The target is an ester cyclase from Celeribacter sp.

Target sequence: MTTAAALYQAFYDRVWVQGDIDAIDDYLTNDTASKGLLTDFSANAQDVKELVLAARAMLCEIACTVDVAVDADPWYWAHVTISGRHAKTMQPTDFTAQVMGRMEDGALVEVYNTVDLLSFFEKMGSLPENATALMLSGEQFD

Starting binder sequence: SMTVEEYKELVKKLMEENGLSSTAAAQIVGNIFMDQALKELAKADEKERAKISEQAAKAYKELEDFFEELRKSQ

Predicted complex (target, then binder):
């Protein structure tokens, strides 16, 4: 029996925490209908592999926690906190992601997700520390 | 809860009134959408969750199409 908590905790542990990139193929295919809200990110198997490899190049000591999980068969939802340290500075960071996926025959065939990229880049030092608040106030970054 | 059109208007407001790029505005609104959808699902009766999820998936797809059109117009 599939639950969102078991599904997503196992996915994030195997893929993000342990770095078993090939495990992505147990969850997603290149035909999975999905993408994230950024043009350079989607949720098909190949794009997720590339994202995870890039993230693991920037972060060490990665841990993932499924904070909230909701079963809505055939849909499975989660809110996930991802934490780690900047690989070069060892500065701690965390960010969140949210995912909904539709299961058919043991695979995710349709996935939608969001990632809090602003929080991630703020803590990595690529943006000012309070960039989200500044953006909401109308500030620009040059 | 907000309609798809209300989310689209929030994106426009963030871009026009707050000076955000389309990518930044889309990320903020997408996170708000998903957070609100997840909260609604967590409170719903189990028998209603599949319907709510299908409606949310459709809404998310409409928002993605809108965000893509915005990026092409930038």
């Amino acid at each position: 029996m599939t639950t969102a908590a078991a599904l997503y905790q196992a996915f994030y542990d195997r893929v993000w925490v342990q770095g078993d990139i090939d495990a992505i193929d147990d969850y997603l295919t290149n035909d999975t209908a999905s993408k994230g809200l950024l043009t350079d990110f989607s949720a098909n198997a190949q794009d997720v592999k590339e994202l995870v490899l890039a993230a693991r190049a920037m972060l060490c000591e990665i841990a993932c926690t499924v904070d909230v999980a909701v079963d809505a068969d055939p849909w499975y939802w989660a809110h996930v906190t991802i934490s780690g340290r900047h690989a070069k500075t060892m500065q701690p960071t965390d960010f969140t992601a949210q995912v909904m996926g539709r299961m058919e025959d043991g695979a995710l065939v349709e996935v939608y997700n969001t990632v809090d990229l602003l929080s991630f880049f703020e803590k990595m030092g690529s943006l000012p520390e309070n960039a989200t608040a500044l953006m909401l106030s109308g500030e620009q970054f040059d | 809860s907000m309609t798809v059109e209300e989310y689209k208007e929030l994106v426009k407001k963030l871009m026009e009134e707050n000076g955000l790029s389309s990518t930044a505005a889309a990320q903020i609104v997408g996170n708000i959408f998903m957070d609100q959808a997840l909260k609604e699902l967590a409170k719903a009766d189990e028998k209603e969750r599949a319907k709510i999820s299908e409606q949310a998936a459709k809404a998310y797809k409409e928002l993605e199409d809108f965000f893509e059109e915005l990026r092409k117009s930038q």

All structures and effects described here came from computed predictions, not from measurement.

Modelling the substitution A50R suggested unchanged binding to the target. Ala50, in the binder's third helix, had only grazed target residues Ala72 to Trp75. Arginine reached further, forming a salt bridge with Asp73, hydrogen bonding to its backbone and resting against Pro74. Such loop contacts may be too exposed to water to add much. The starting design remained the template, the best design so far, on which each new variant was built.

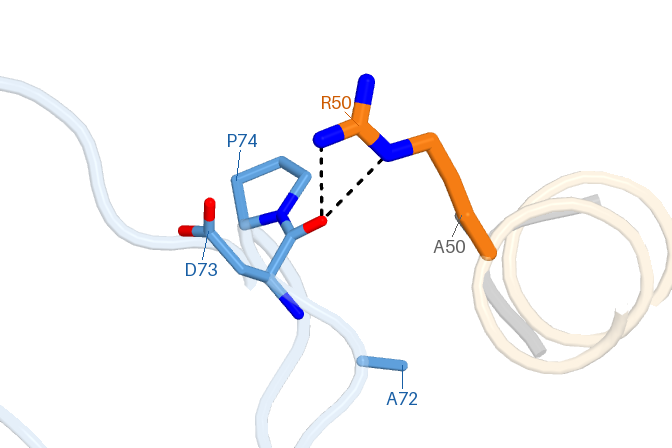
A50R near target Ala72, Asp73 and Pro74, with the old side chain in gray, the new one in orange and target residues in blue. Here and below, any dashes link polar atoms that lie close in one sampled model; the text follows the consensus of the predictions, so the two can differ.

The binder carrying L41K was predicted to underperform the template by a wide margin. Leu41, in the second helix, had lain against target Trp77. With lysine there, no reliable binding arrangement emerged, so new contacts could not be read. A charged group was probably costly on this nonpolar surface.

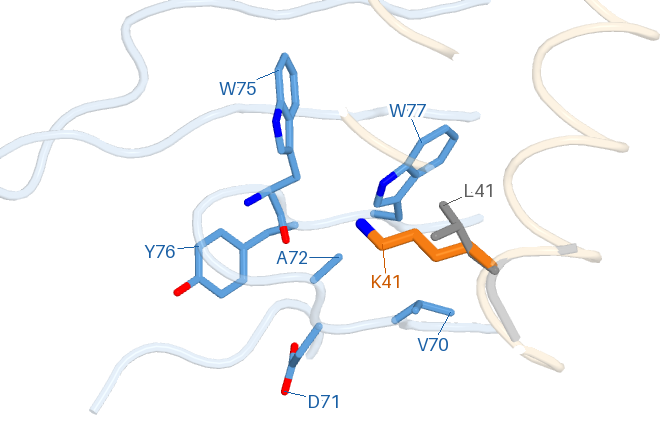
L41K, laid onto the earlier design's pose, near target Val70, Ala72, Trp75 and Trp77.

Predicted binding after E64D was about the same. Glu64, in the third helix, had leaned on target Lys35, and the shorter aspartate kept that contact while adding a salt bridge. Surface charges give up favorable contact with water when they pair, which may explain the lack of benefit.

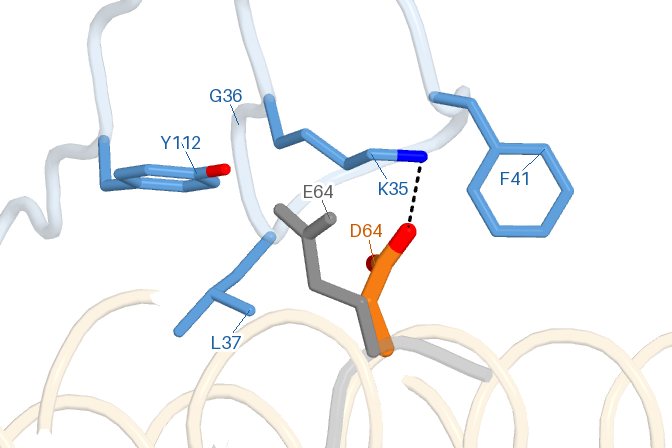
E64D beside target Lys35, Gly36 and Leu37.

For T23P, the computed change in binding was negligible. Threonine and proline alike only brushed the target's Leu38 from the second helix, so little seemed to depend on this side chain. The starting design still served as the template.

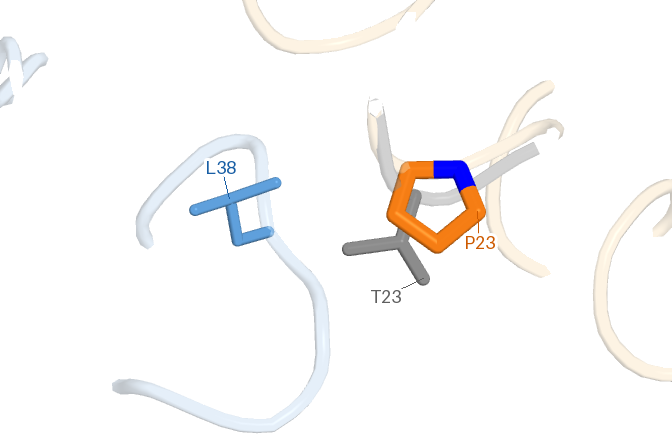
T23P next to target Leu38.

The A57V variant was predicted to be a greatly improved binder. Ala57, in the third helix, had touched target Trp75 and Tyr112, whereas valine met Trp75 and Met100. Its extra methyl groups plausibly filled this hydrophobic patch more completely. The surroundings adjusted too: binder Tyr60 reached Met100, Leu41 reached Val70 and Asn31 hydrogen bonded to the Val115 backbone, while Ser53 and Glu54 no longer lay against Trp75. This variant became the template.

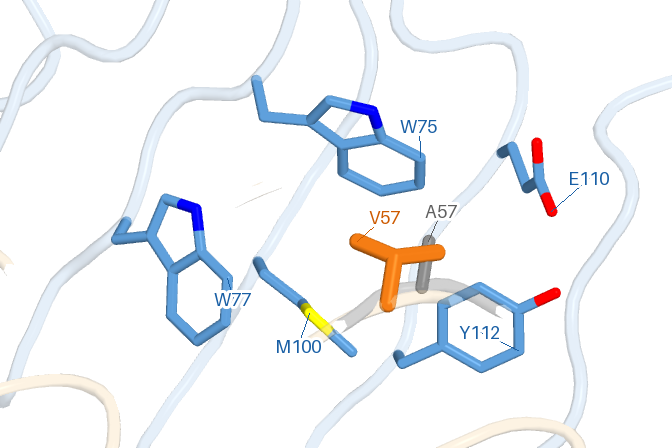
A57V among target Trp75, Trp77, Met100 and Tyr112.

Modelling S53P pointed to much poorer binding. Ser53, one helical turn from Val57, had both nestled against target Trp77 and hydrogen bonded to it. Proline did neither and met Trp75 instead, while binder Met34 lost touch with Val99 and Met100. Losing the serine hydroxyl was a likely cause, perhaps compounded by the strain proline puts on a helix.

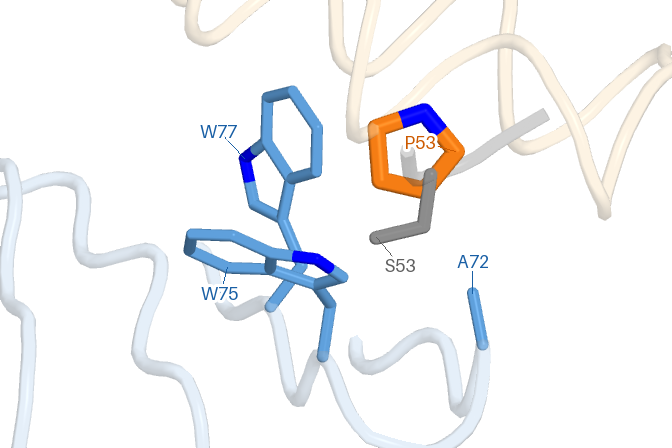
S53P near target Ala72, Trp75 and Trp77.

With S53I, the binder was expected to fall far short of the template. Isoleucine contacted target Trp75, Trp77 and Met100 but could not make serine's hydrogen bond, and binder Met34 again lost Val99. Broader hydrophobic contact was therefore not enough. Together, the proline and isoleucine variants suggested that this spot needed a small side chain able to hydrogen bond with Trp77.

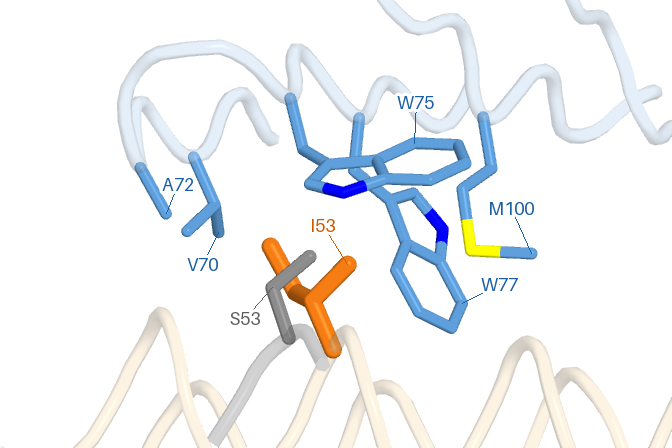
S53I among target Trp75, Trp77 and Met100.

Binding after L38A was sharply reduced in the prediction. The binder's Leu38, in the second helix, had covered Trp77, His79 and Gln98 on the target's strands. The alanine variant could not be placed on the target with any certainty. Trimming the side chain to a methyl group presumably removed an important hydrophobic anchor.

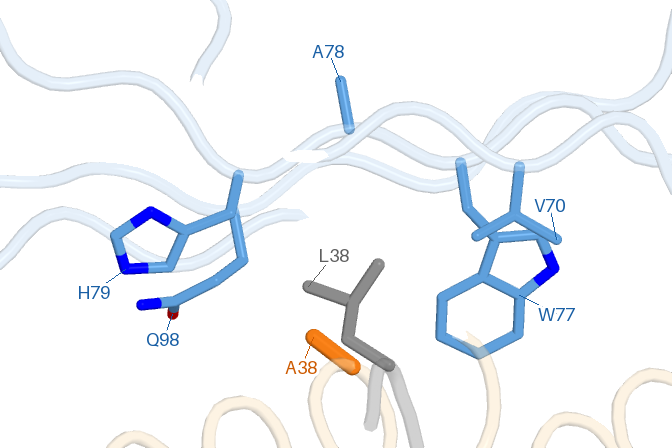
L38A near target Trp77, His79 and Gln98.

The computed effect of Y60S was a clear decrease in binding. Tyr60, in the third helix, had spread across target Leu37, Met100 and Tyr112 and hydrogen bonded to the Leu37 backbone. Serine kept only a faint contact with Met100. A small polar group seemed a poor match for these largely nonpolar neighbors.

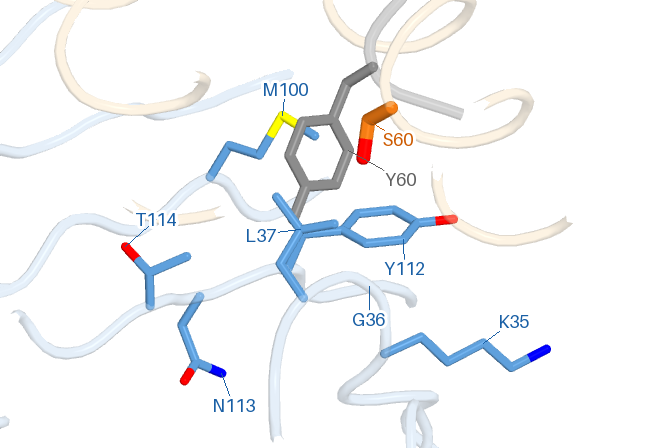
Y60S near target Leu37, Met100 and Tyr112.

The Y60Q variant came out as an equivalent binder in the prediction. Glutamine gave up tyrosine's contacts with target Leu37 but, unlike serine, still lay against Met100 and Tyr112. This implied that neither the aromatic ring nor its hydrogen bond was essential. The template kept its tyrosine.

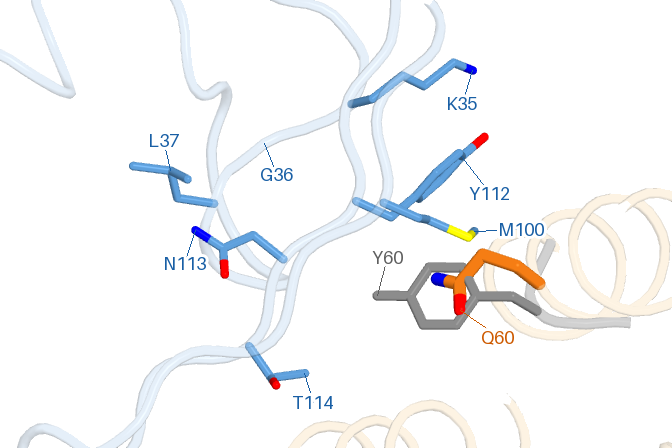
Y60Q near target Leu37, Met100 and Tyr112.

Calculations on N31H suggested essentially unchanged binding. Asn31, in the second helix, had hydrogen bonded to target Thr114 and the Val115 backbone, and also had a backbone hydrogen bond with Gln98. Histidine bonded to Gln98 and rested against Asp116. One set of polar contacts apparently stood in for another, and the substitution was not kept.

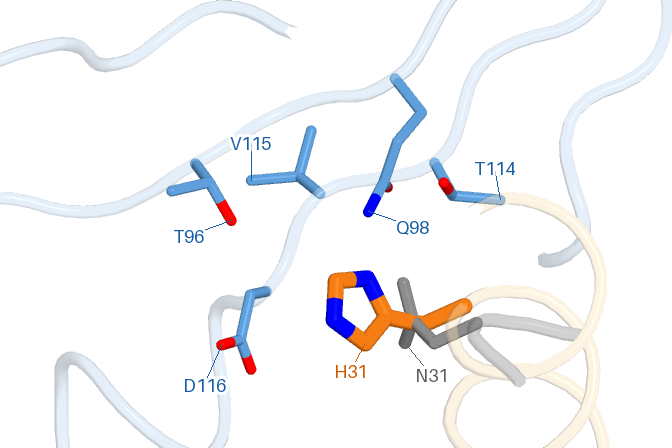
N31H among target Gln98, Thr114, Val115 and Asp116.

The binder carrying L41M was predicted to perform far worse than the template. Methionine touched target Val70 and Trp77 just as leucine had, so the contacts at this position did not explain the loss. Considered alongside L41K, the result hinted that leucine's compact, branched shape mattered as well as its hydrophobicity.

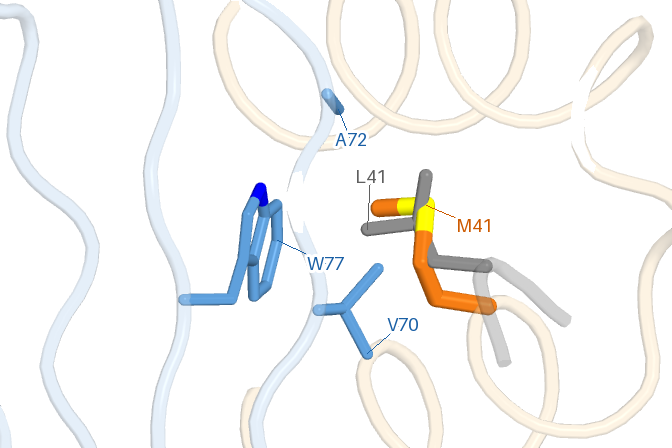
L41M beside target Val70, Ala72 and Trp77.

Predicted binding after Y60A was roughly unchanged. Of tyrosine's partners, alanine retained only target Tyr112, and the binder settled into a shifted position. Size alone thus could not account for the drop with serine. Tyrosine, glutamine and alanine all touched Tyr112 while serine did not, which made that contact a possible explanation, although the shift clouded the comparison.

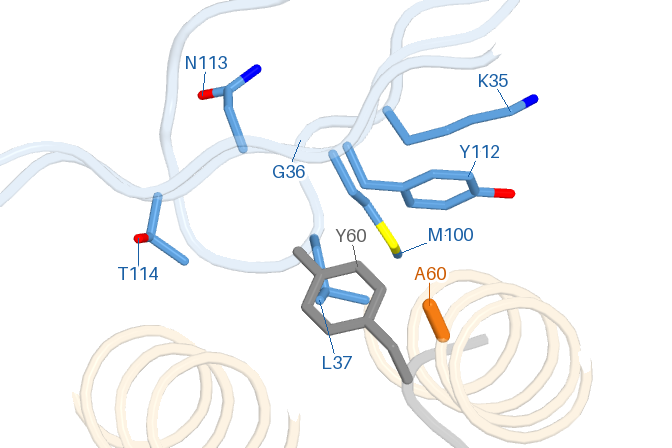
Y60A near target Leu37, Met100 and Tyr112.

E68R produced no appreciable change in computed binding. Glu68, late in the third helix, had no consistent partner on the target. Arginine brought a positive charge close to the target's Lys35, also positive, but water may have screened the repulsion at this edge of the interface. The template still carried A57V alone.

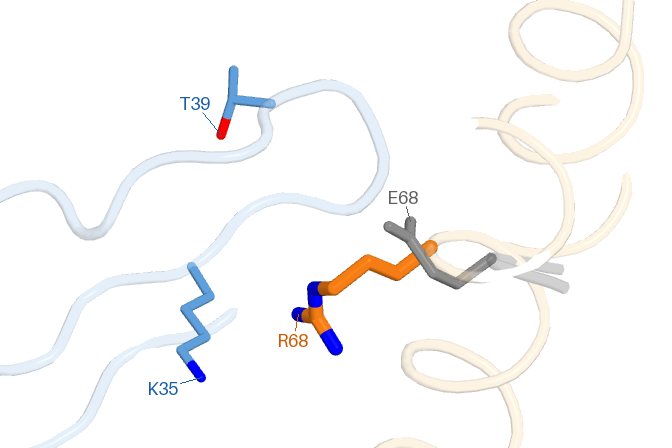
E68R near target Lys35 and Thr39.

For the L38I variant, the predicted verdict was an improved binder. Isoleucine preserved leucine's contacts with target Trp77, His79 and Gln98 and added Val68, while binder Val57 now reached Trp77. Backbone hydrogen bonds from binder Asn31 and Asp35 to Gln98 disappeared. Moving the branch point closer to the backbone seemingly gave a better nonpolar fit that outweighed those losses. This variant, with both A57V and L38I, became the template.

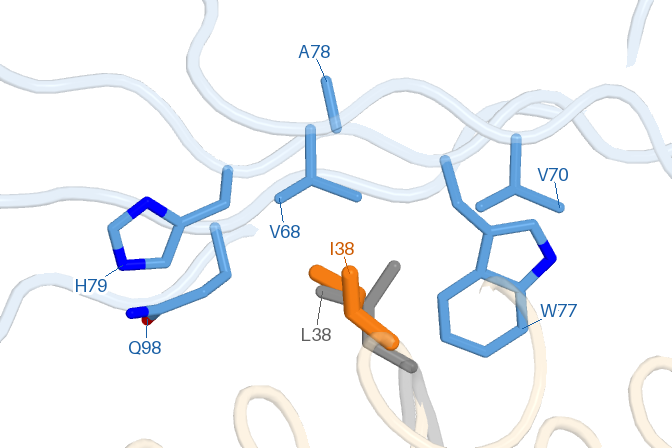
L38I among target Val68, Trp77, His79 and Gln98.

Modelling I38Y indicated much poorer binding. Of the target residues that isoleucine had covered, tyrosine held only His79, losing Val68, Trp77 and Gln98. The binder shifted, parting its Met34 from Val99 and its Val57 from Trp77. The ring was probably too bulky for a site where alanine had seemed too small, and isoleucine stayed.

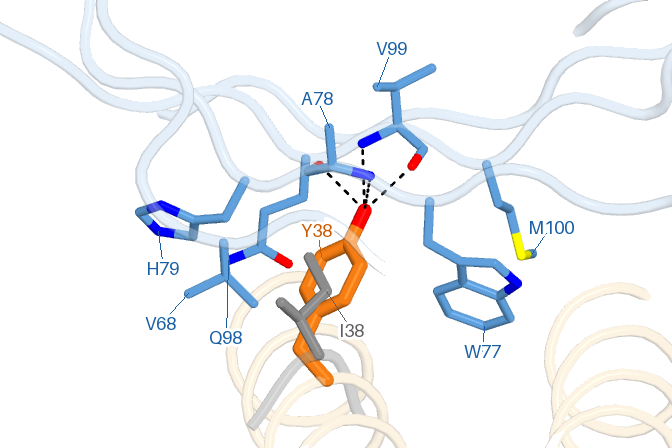
I38Y near target Val68, Trp77, His79 and Gln98.

A50R, tried again on the current template, was predicted to match it in binding. Here Ala50 had no lasting contact with the target, and arginine hydrogen bonded to the Asp73 backbone without the earlier salt bridge. Reaching this loop had now made little difference in either setting.

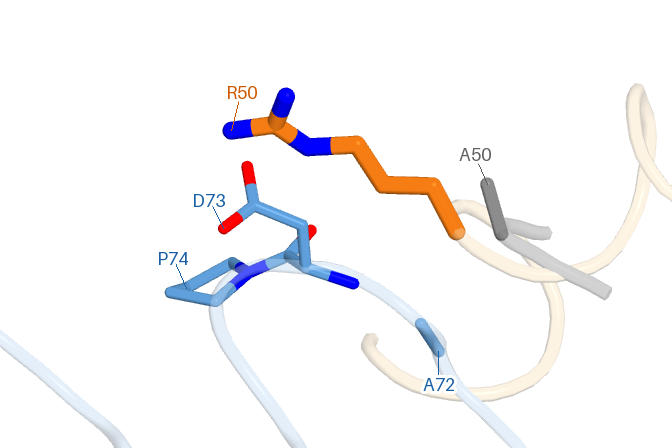
A50R beside target Ala72, Asp73 and Pro74.

Binding after A24M was computed to stay about level. Ala24, in the second helix, made no regular contact in this template, whereas methionine extended to target Met135 and Leu136. Binder Gln27 meanwhile lost its hydrogen bond to the Val115 backbone. Gain and loss may have cancelled, and the alanine was retained.

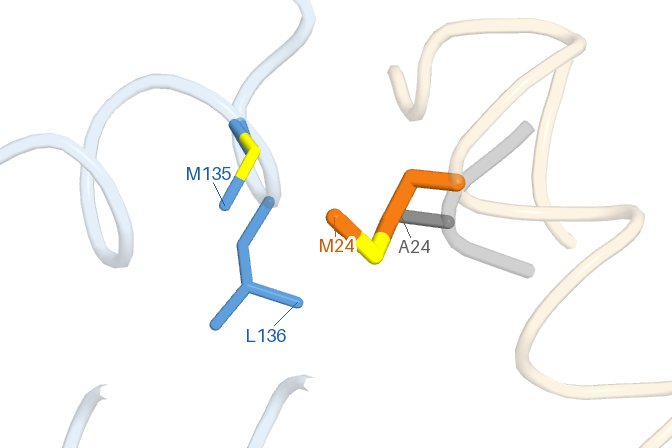
A24M beside target Met135 and Leu136.

The predicted change in binding for Q27N was minimal. Gln27, in the second helix, had touched target Leu37 and Leu117 and hydrogen bonded to the Val115 backbone. The shorter asparagine lost Leu37 but kept the rest, so either amide appeared adequate. The template was left as it was.

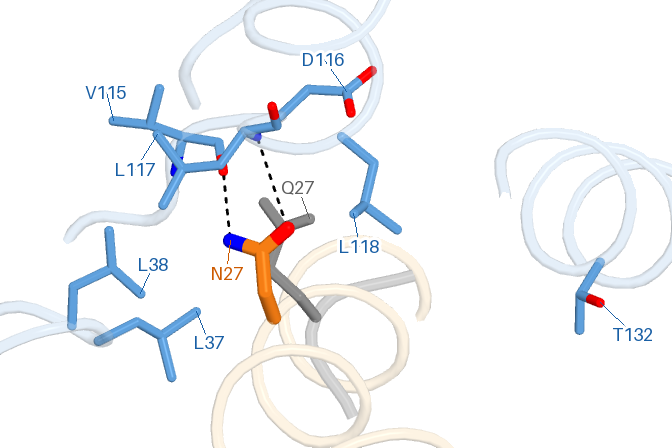
Q27N among target Leu37, Val115 and Leu117.

The best design overall carried A57V and L38I. It was predicted to bind far better than the starting design, with a confidently modelled interface.

Final binder sequence: SMTVEEYKELVKKLMEENGLSSTAAAQIVGNIFMDQAIKELAKADEKERAKISEQAVKAYKELEDFFEELRKSQ

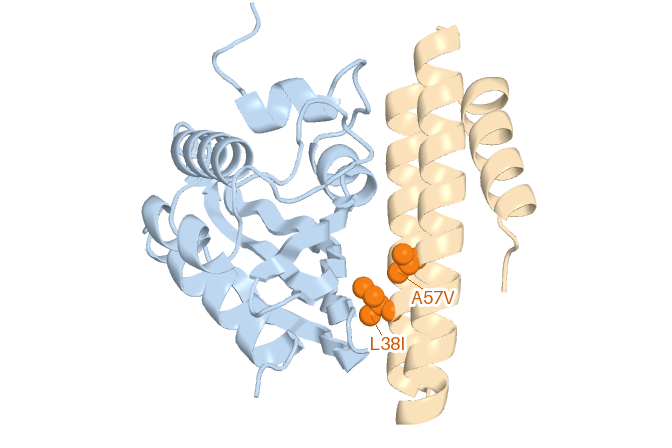
The final complex, with the target in pale blue, the binder in pale orange and the side chains that differ from the start as orange spheres.

Taken together, the predictions favored closely fitting nonpolar side chains on the target's strands around Trp77. From the binder's second helix, Met34, Ala37, Ile38 and Leu41 all met that tryptophan, as did Ser53, Ala56 and Val57 from the third. Position 38 did best with a medium-sized aliphatic residue, isoleucine ahead of leucine. Position 41 favored leucine, position 53 a small hydrogen-bonding serine, and position 57 valine over alanine. Met34 also spanned target Gln98, Val99, Met100 and Thr114, but it was never varied, and neither were Ala37 and Ala56, so their preferences remained untested.

Away from this core, the predictions were more permissive. Binder position 60 accepted tyrosine, glutamine or alanine, each in contact with target Tyr112. Position 27 accepted either amide against the Val115 backbone, and position 31 asparagine or histidine. The substitutions at positions 23, 24, 50, 64 and 68 brought no clear predicted gain, even when they added a salt bridge or new hydrophobic contact. The choices to avoid, according to the predictions, were alanine or tyrosine at 38, lysine or methionine at 41, proline or isoleucine in place of the hydroxyl-bearing Ser53, and serine at 60.